Nanobody design against a DUF6894 domain-containing protein

Target, a DUF6894 domain-containing protein: MLRYFFDIRDGTGLYPDEEGLEFPDQRSAEMEAARTLGELARDFAALDDRHDVAIEVRTEDGAVFKAAFIFETRHPRQ

Starting nanobody, numbered sequentially along the chain: QVQLVESGGGLVQAGGSLRLSCAASGYTSRIINMGWYRQAPGKERELVAGIIGPSRRTYYADSVKGRFTISRDNAKNTVYLQMNSLKPEDTAVYYCAALRLGPGTTYYWGQGTQVTVSS

The two are predicted to dock like this:
């Protein structure tokens, strides 16, 4: 069991997880981050007001995984 | 485990206002998102508004922008939905929902509160 921290990043900044959660391996922590991100992205995809959001996973030894839902819109021609 | 309790629903005339409240209890430290959904008879449940816990960024369905405001009390695990300029088409059961990050993470749902807007 290691402790993994799930920082939230959106358009306003990065918001550190100060508490963390214990998982038996990194894959389990990655799956949790990806699943949670998917639920957030589903809500955002239903809106005209598109939002980027990321979950950045780290241990005490540094970053180990990032997942992001990113909306990128091509600029209209002028 | 998270419990969500809604309040503030009722009957109101078109053009009126209501304020819904949703109090969260239990394992609330891992809630990363809270929001309001609604379901009218014969329709699918739809997102109304939400708030991201860490950043407090809010987002709204197009049908309610400019009329509804979601907010959160820092000292409480309580989320509010201020509903202004209500229309008959806003008539629905309004559900509070919370997304928790952790093993077995899902949306947690309240029992719902009825909002009826008369013409």
């Amino acid at each position: 069991m290691l402790r993994y921290f799930f920082d939230i990043r959106d358009g306003t900044g990065l918001y550190p997880d100060e508490e963390g959660l214990e998982f038996p391996d990194q894959r389990s922590a990655e799956m949790e981050a990806a699943r949670t991100l998917g639920e957030l992205a589903r809500d955002f995809a239903a809106l005209d007001d598109r939002h980027d959001v990321a979950i950045e996973v780290r241990t005490e030894d540094g970053a180990v995984f990032k997942a992001a839902f990113i909306f990128e819109t091509r600029h209209p021609r002028q | 485990q998270v419990q969500l309790v809604e309040s503030g629903g009722g009957l109101v005339q078109a053009g009126g206002s209501l304020r819904l409240s949703c109090a969260a209890s239990g394992y609330t430290s891992r809630i990363i998102n809270m929001g309001w959904y609604r379901q009218a008879p014969g329709k699918e449940r739809e997102l109304v508004a939400g708030i991201i816990g860490p950043s407090r960024r809010t987002y709204y369905a197009d049908s309610v922008k400019g009329r509804f405001t979601i907010s959160r009390d820092n000292a409480k695990n309580t989320v509010y939905l201020q509903m202004n300029s209500l229309k008959p088409e806003d008539t629905a059961v309004y559900y509070c929902a919370a997304l928790r990050l952790g093993p077995g993470t899902t949306y947690y749902w309240g029992q719902g509160t009825q909002v009826t807007v008369s013409s």

All structures and binding effects here are computed predictions, not measurements.

1. With R30Y, S55R and L101E, the first candidate ranks far worse than the starting design, which remains the baseline. No reliable binding pose emerges. Originally, binder R30 forms a salt bridge with target D17, S55 hydrogen-bonds to target D10, and L101 sits against target F6, E32 and T36. Placing a glutamate between an aromatic ring and another acid looks unfavorable, but any of the replacements could be responsible.

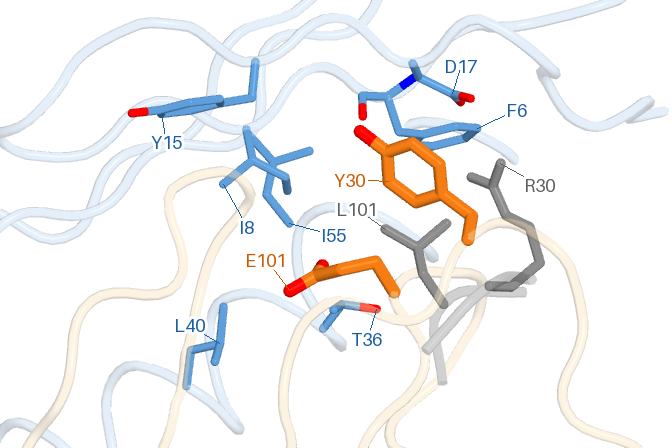
R30Y and L101E laid onto the baseline pose near target F6, D17 and T36, with old side chains in gray, new ones in orange and target residues in blue. Throughout, dashed lines are the polar contacts of just the one model drawn; the text goes by what most predictions agree on, which may be fewer bonds.

2. R30S alone is predicted to be very damaging and is dropped. The complex again cannot be placed with confidence. The CDR1 arginine reaches target D17 and lies against L21, so a short, neutral serine probably lacks both the reach and the charge this acidic loop favors.

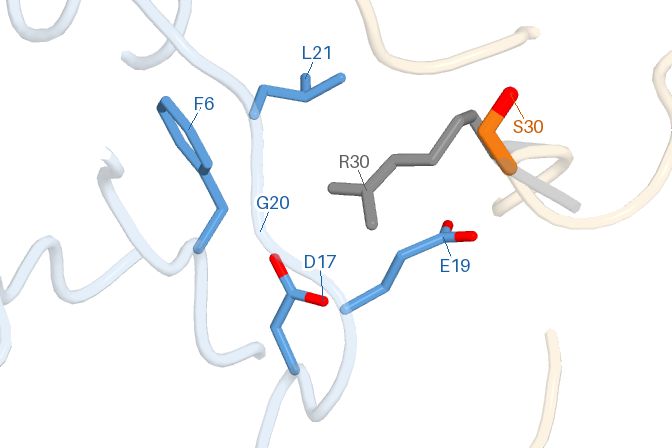
R30S laid onto the baseline pose beside target D17, E19 and L21.

3. Y59N, P103E and Y107R together improve predicted binding and form the new baseline. In CDR3, Y107 touches target E39 and hydrogen-bonds to D43, whereas arginine makes salt bridges with both, despite target R42 nearby. In CDR2, N59 keeps the tyrosine's contact with target L47 but loses F44, and E103 trades the proline's contact with target F23 for a graze of E32. Charge pairing is a plausible source of the gain, though it is not isolated here.

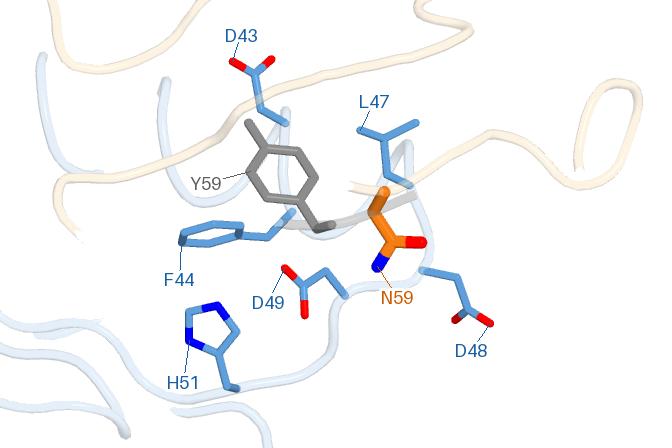
Y59N among target F44, L47, D49 and H51.

4. The candidate carrying G53F and R107T ranks worse, and neither is kept. Threonine only brushes target E39, giving up the salt bridges to E39 and D43. The phenylalanine finds no lasting partner where glycine lightly touched target L40. Losing the charge pairs likely matters, although F53 may contribute.

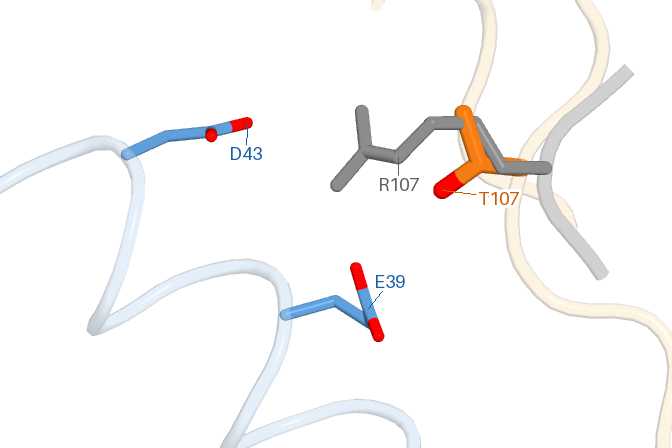
R107T opposite target E39 and D43.

5. N33Y is predicted to be advantageous and joins the baseline. This CDR1 position exchanges a hydrogen bond to target D43 for contact with L40 and F44, suggesting that covering the hydrophobic face of the helix is worth more. Binder T58 and N59 also gain hydrogen bonds to target H51 and the D49 backbone, respectively, while binder R30 and R57 lose salt bridges to D17 and D49.

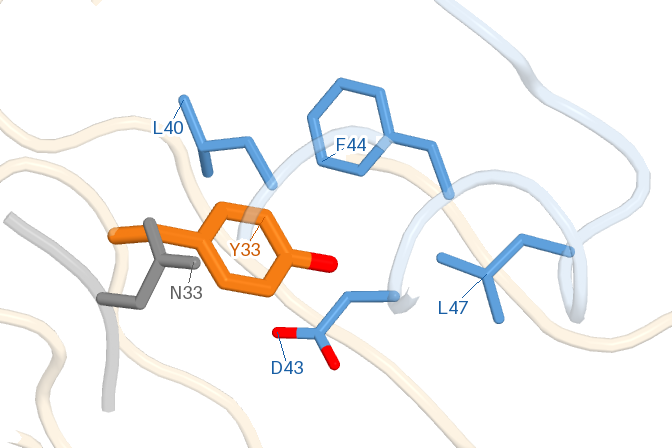
N33Y beside target L40, D43 and F44.

6. R107F sharply reduces predicted binding, so arginine stays. The ring rests against target E39 but cannot form the salt bridges with E39 and D43, and some contacts elsewhere in CDR2 and CDR3 disappear. This single replacement supports the inference that position 107 benefits from positive charge more than bulk.

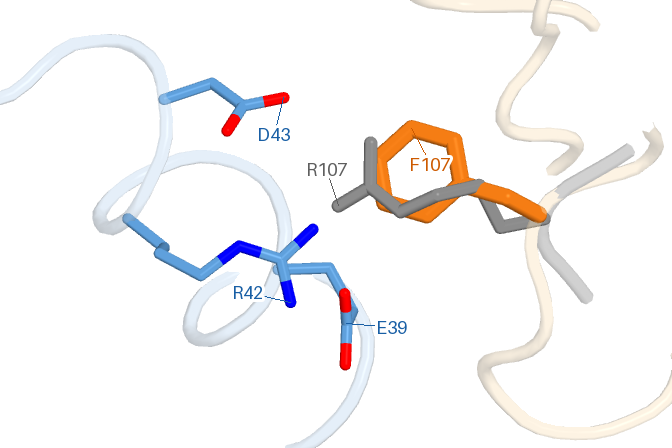
R107F near target E39, R42 and D43.

7. With N59D, the candidate ranks far worse and the baseline stands. The binder's asparagine nestles against target L47, D49 and H51 and hydrogen-bonds to the D49 backbone. Aspartate has nearly the same shape and bonds to H51, but it cannot donate that backbone hydrogen bond and puts a negative charge beside D49. Repulsion probably adds to the cost.

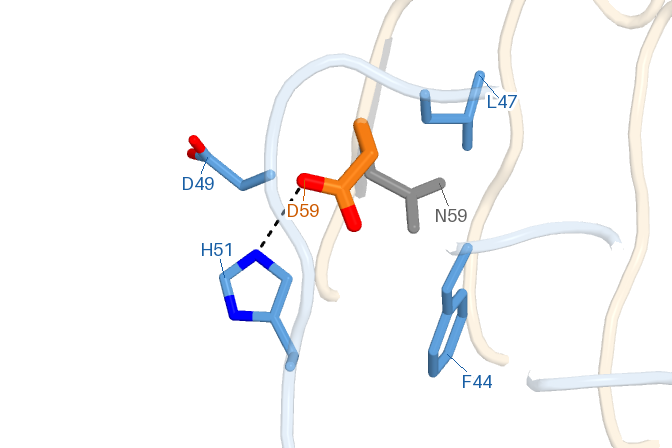
N59D next to target L47, D49 and H51.

8. The combination of I32T, G104D and T105I is predicted to be severely damaging and is discarded. It yields no dependable pose. In the baseline, binder I32 contacts target I8 and L40, the G104 backbone bonds to target E32, and T105 hydrogen-bonds to target E32 and T36. The replacements shrink a hydrophobic side chain, add an acid near an acid and remove a bonding hydroxyl, so blame cannot be assigned to just one.

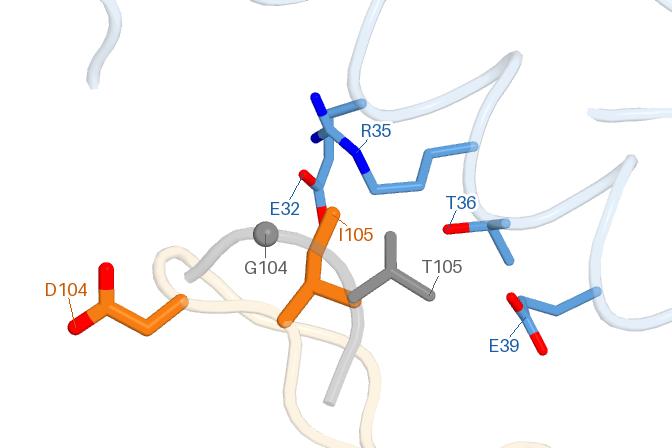
T105I and G104D laid onto the baseline pose near target E32, R35 and T36.

9. G53V with R100E ranks better, and both are carried forward. Binder position 53 has no persistent target contact before or after, and position 100 goes from none to skimming target E32 and T36. Elsewhere, binder R30 regains its salt bridge to D17, and I52 and R57 settle against target D10. The replacements' own contacts do not explain the gain; an effect on loop shape is possible.

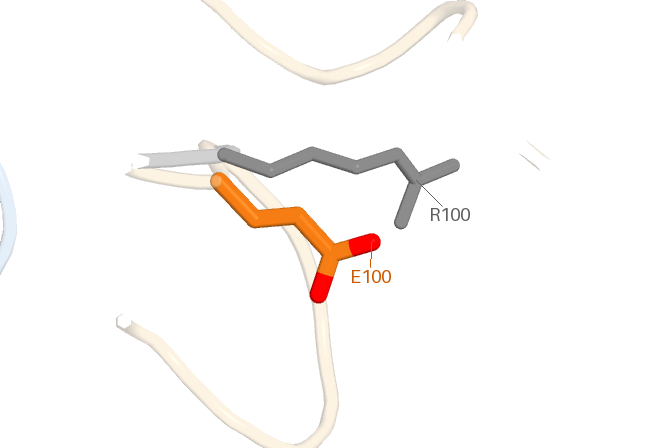
R100E, with no target residue close enough to be drawn.

10. Predicted binding is greatly reduced by R30N, Y33R and T58Y, which are all dropped. N30 still touches target L21 but loses the arginine's salt bridges to D17 and E19. R33 keeps target L40 and pairs with D43 but leaves F44, while Y58 loses the threonine's slight contact with target H51. The result fits a preference for arginine at 30 and tyrosine at 33, without separating them.

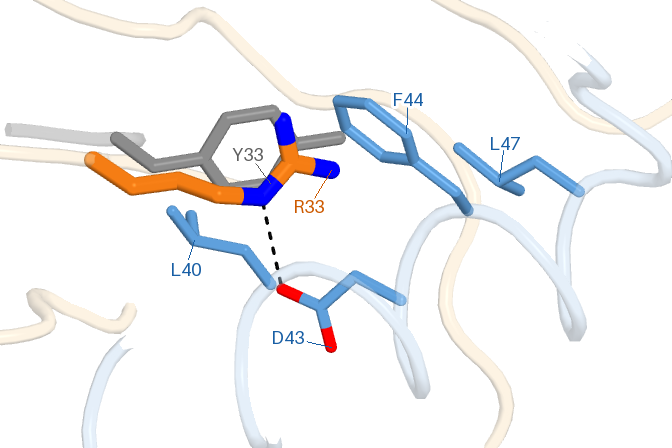
Y33R facing target L40, D43 and F44.

11. The candidate with T58D and L101F ranks worse, leaving the baseline as it is. Leucine contacts target F6 and T36, and phenylalanine extends this to L21, E32, A33 and I55. Position 58 shifts from brushing target H51 to brushing D49, acid toward acid. Either that charge or crowding by the ring could explain the loss.

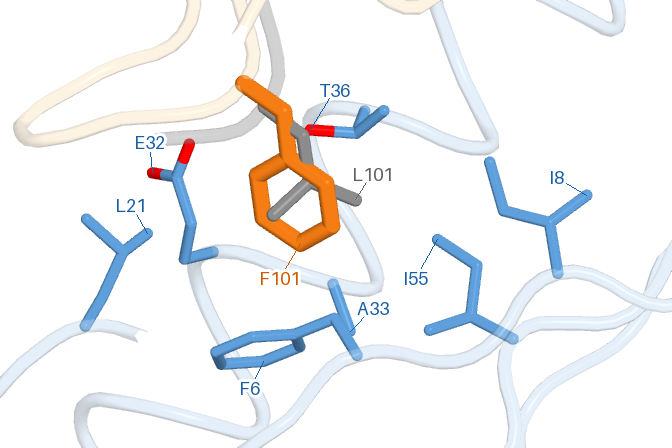
L101F among target F6, L21, E32, A33, T36 and I55.

12. R57S and G104S improve predicted binding and enter the baseline. R57 lies against target D10 and H51 and bonds to the D10 backbone, whereas serine hydrogen-bonds to the D10 side chain. S104 only grazes target E32, where glycine had no stable contact. Binder N59 and T105 gain hydrogen bonds to the target backbone at D49 and T36. A compact hydroxyl may fit well beside D10, but the credit is shared.

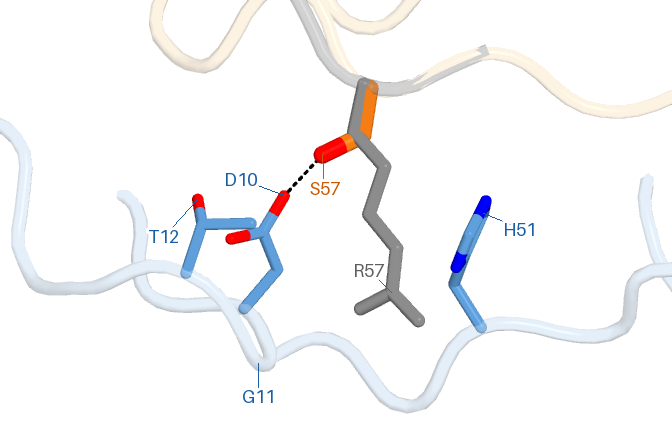
R57S near target D10, T12 and H51.

13. Predicted binding is essentially unchanged with S29Q, P54L and E103R, and they are not adopted. Q29 loses the serine's hydrogen bond to target E19, and L54 keeps the proline's contact with target Y15 but not I8. R103 goes beyond the glutamate's faint contacts, lying against target L21 and bonding to the E22 backbone. Gains and losses may cancel, or these positions may be permissive.

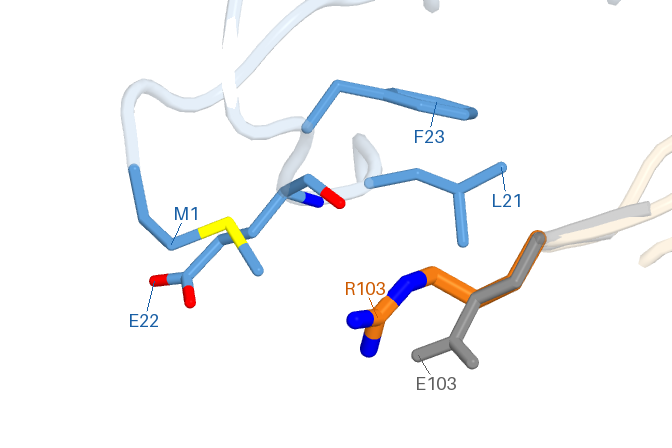
E103R beside target L21, E22 and F23.

14. S104V is predicted to be tolerated, ranking about level, so the baseline keeps serine. Both side chains only skim target E32, and binder T105 loses its bond to the T36 backbone at no apparent cost. The hydroxyl at 104 therefore seems dispensable.

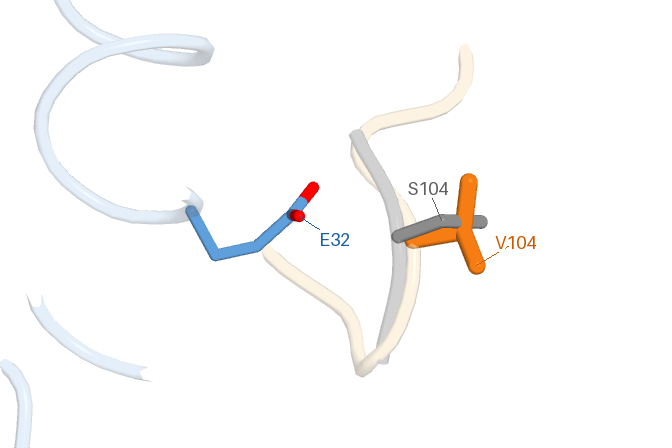
S104V near target E32.

15. T58H paired with L99H ranks far worse and is set aside. H99 keeps the leucine's contact with target E39 and adds a hydrogen bond to D43, but loses L40. Position 58 loses its backbone bond to target H51, and binder T105 loses its hydrogen bonds to E32 and the T36 backbone. A polar ring at 99 may unseat CDR3, though H58 could share the blame.

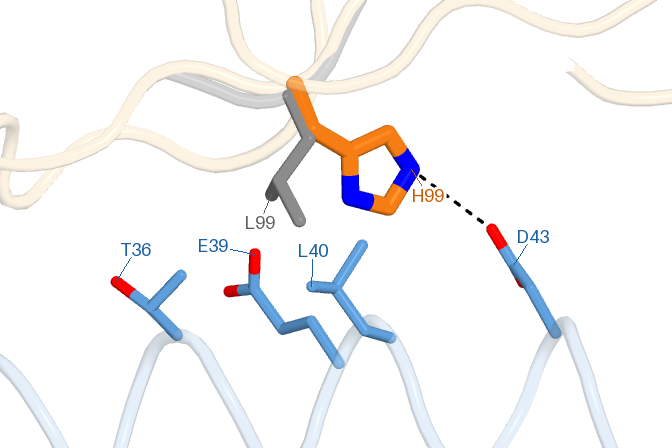
L99H against target E39, L40 and D43.

16. Y33G with L101F reduces predicted binding, and neither is retained. Glycine gives up the tyrosine's coverage of target L40 and F44, keeping only a faint touch of F44. F101 again reaches beyond the leucine's contacts to target L21, E32, A33 and I55. Uncovering the helix probably hurts, but both candidates containing F101 rank worse, so the ring is also suspect.

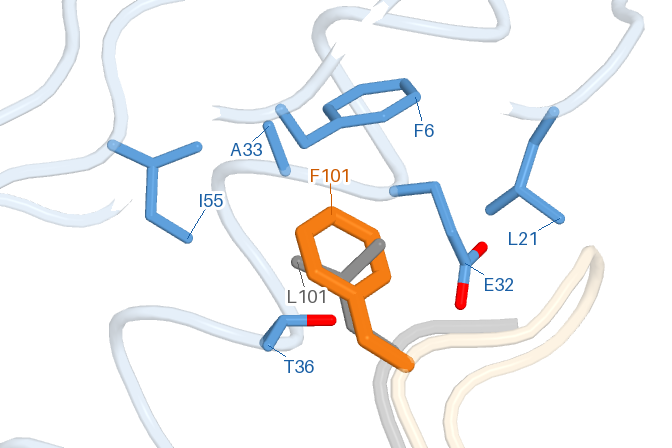
L101F surrounded by target F6, L21, A33, T36 and I55.

The best design is candidate 12, which carries N33Y, G53V, R57S, Y59N, R100E, P103E, G104S and Y107R. It ranks far better than the start, with a confidently predicted interface.

Final sequence: QVQLVESGGGLVQAGGSLRLSCAASGYTSRIIYMGWYRQAPGKERELVAGIIVPSRSTNYADSVKGRFTISRDNAKNTVYLQMNSLKPEDTAVYYCAALELGESTTRYWGQGTQVTVSS

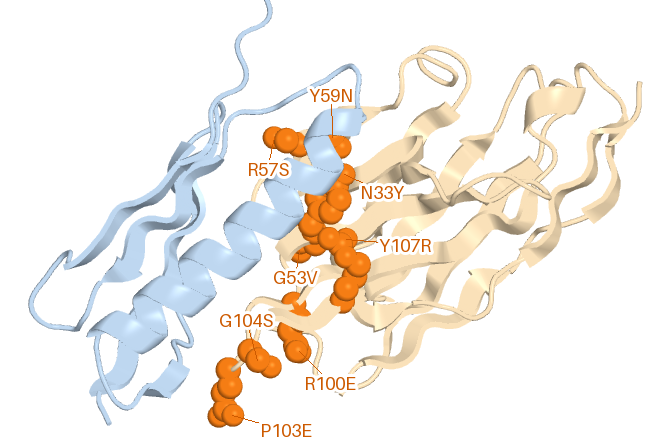
The whole final complex, with the target pale blue, the binder pale orange and side chains that differ from the start as orange spheres.

For this target, the predictions favor hydrophobic coverage of its helix, flanked by positive charges that meet its acids. Single replacements give the clearest support: arginine at binder 107 for target E39 and D43, arginine at 30 near target D17, E19 and L21, tyrosine at 33 over target L40 and F44, and neutral asparagine rather than aspartate at 59 beside target D49.

Less directly, they favor keeping binder I32, L99 and L101 against the surface around target F6, T36 and L40, the T105 hydroxyl for target E32 and T36, and serines at 55 and 57 for target D10. Position 104 accepts serine or valine. The predictions argue against removing the charge at 30 or 107, putting an acid beside target D49, or assuming that a bigger side chain with more contacts will rank better.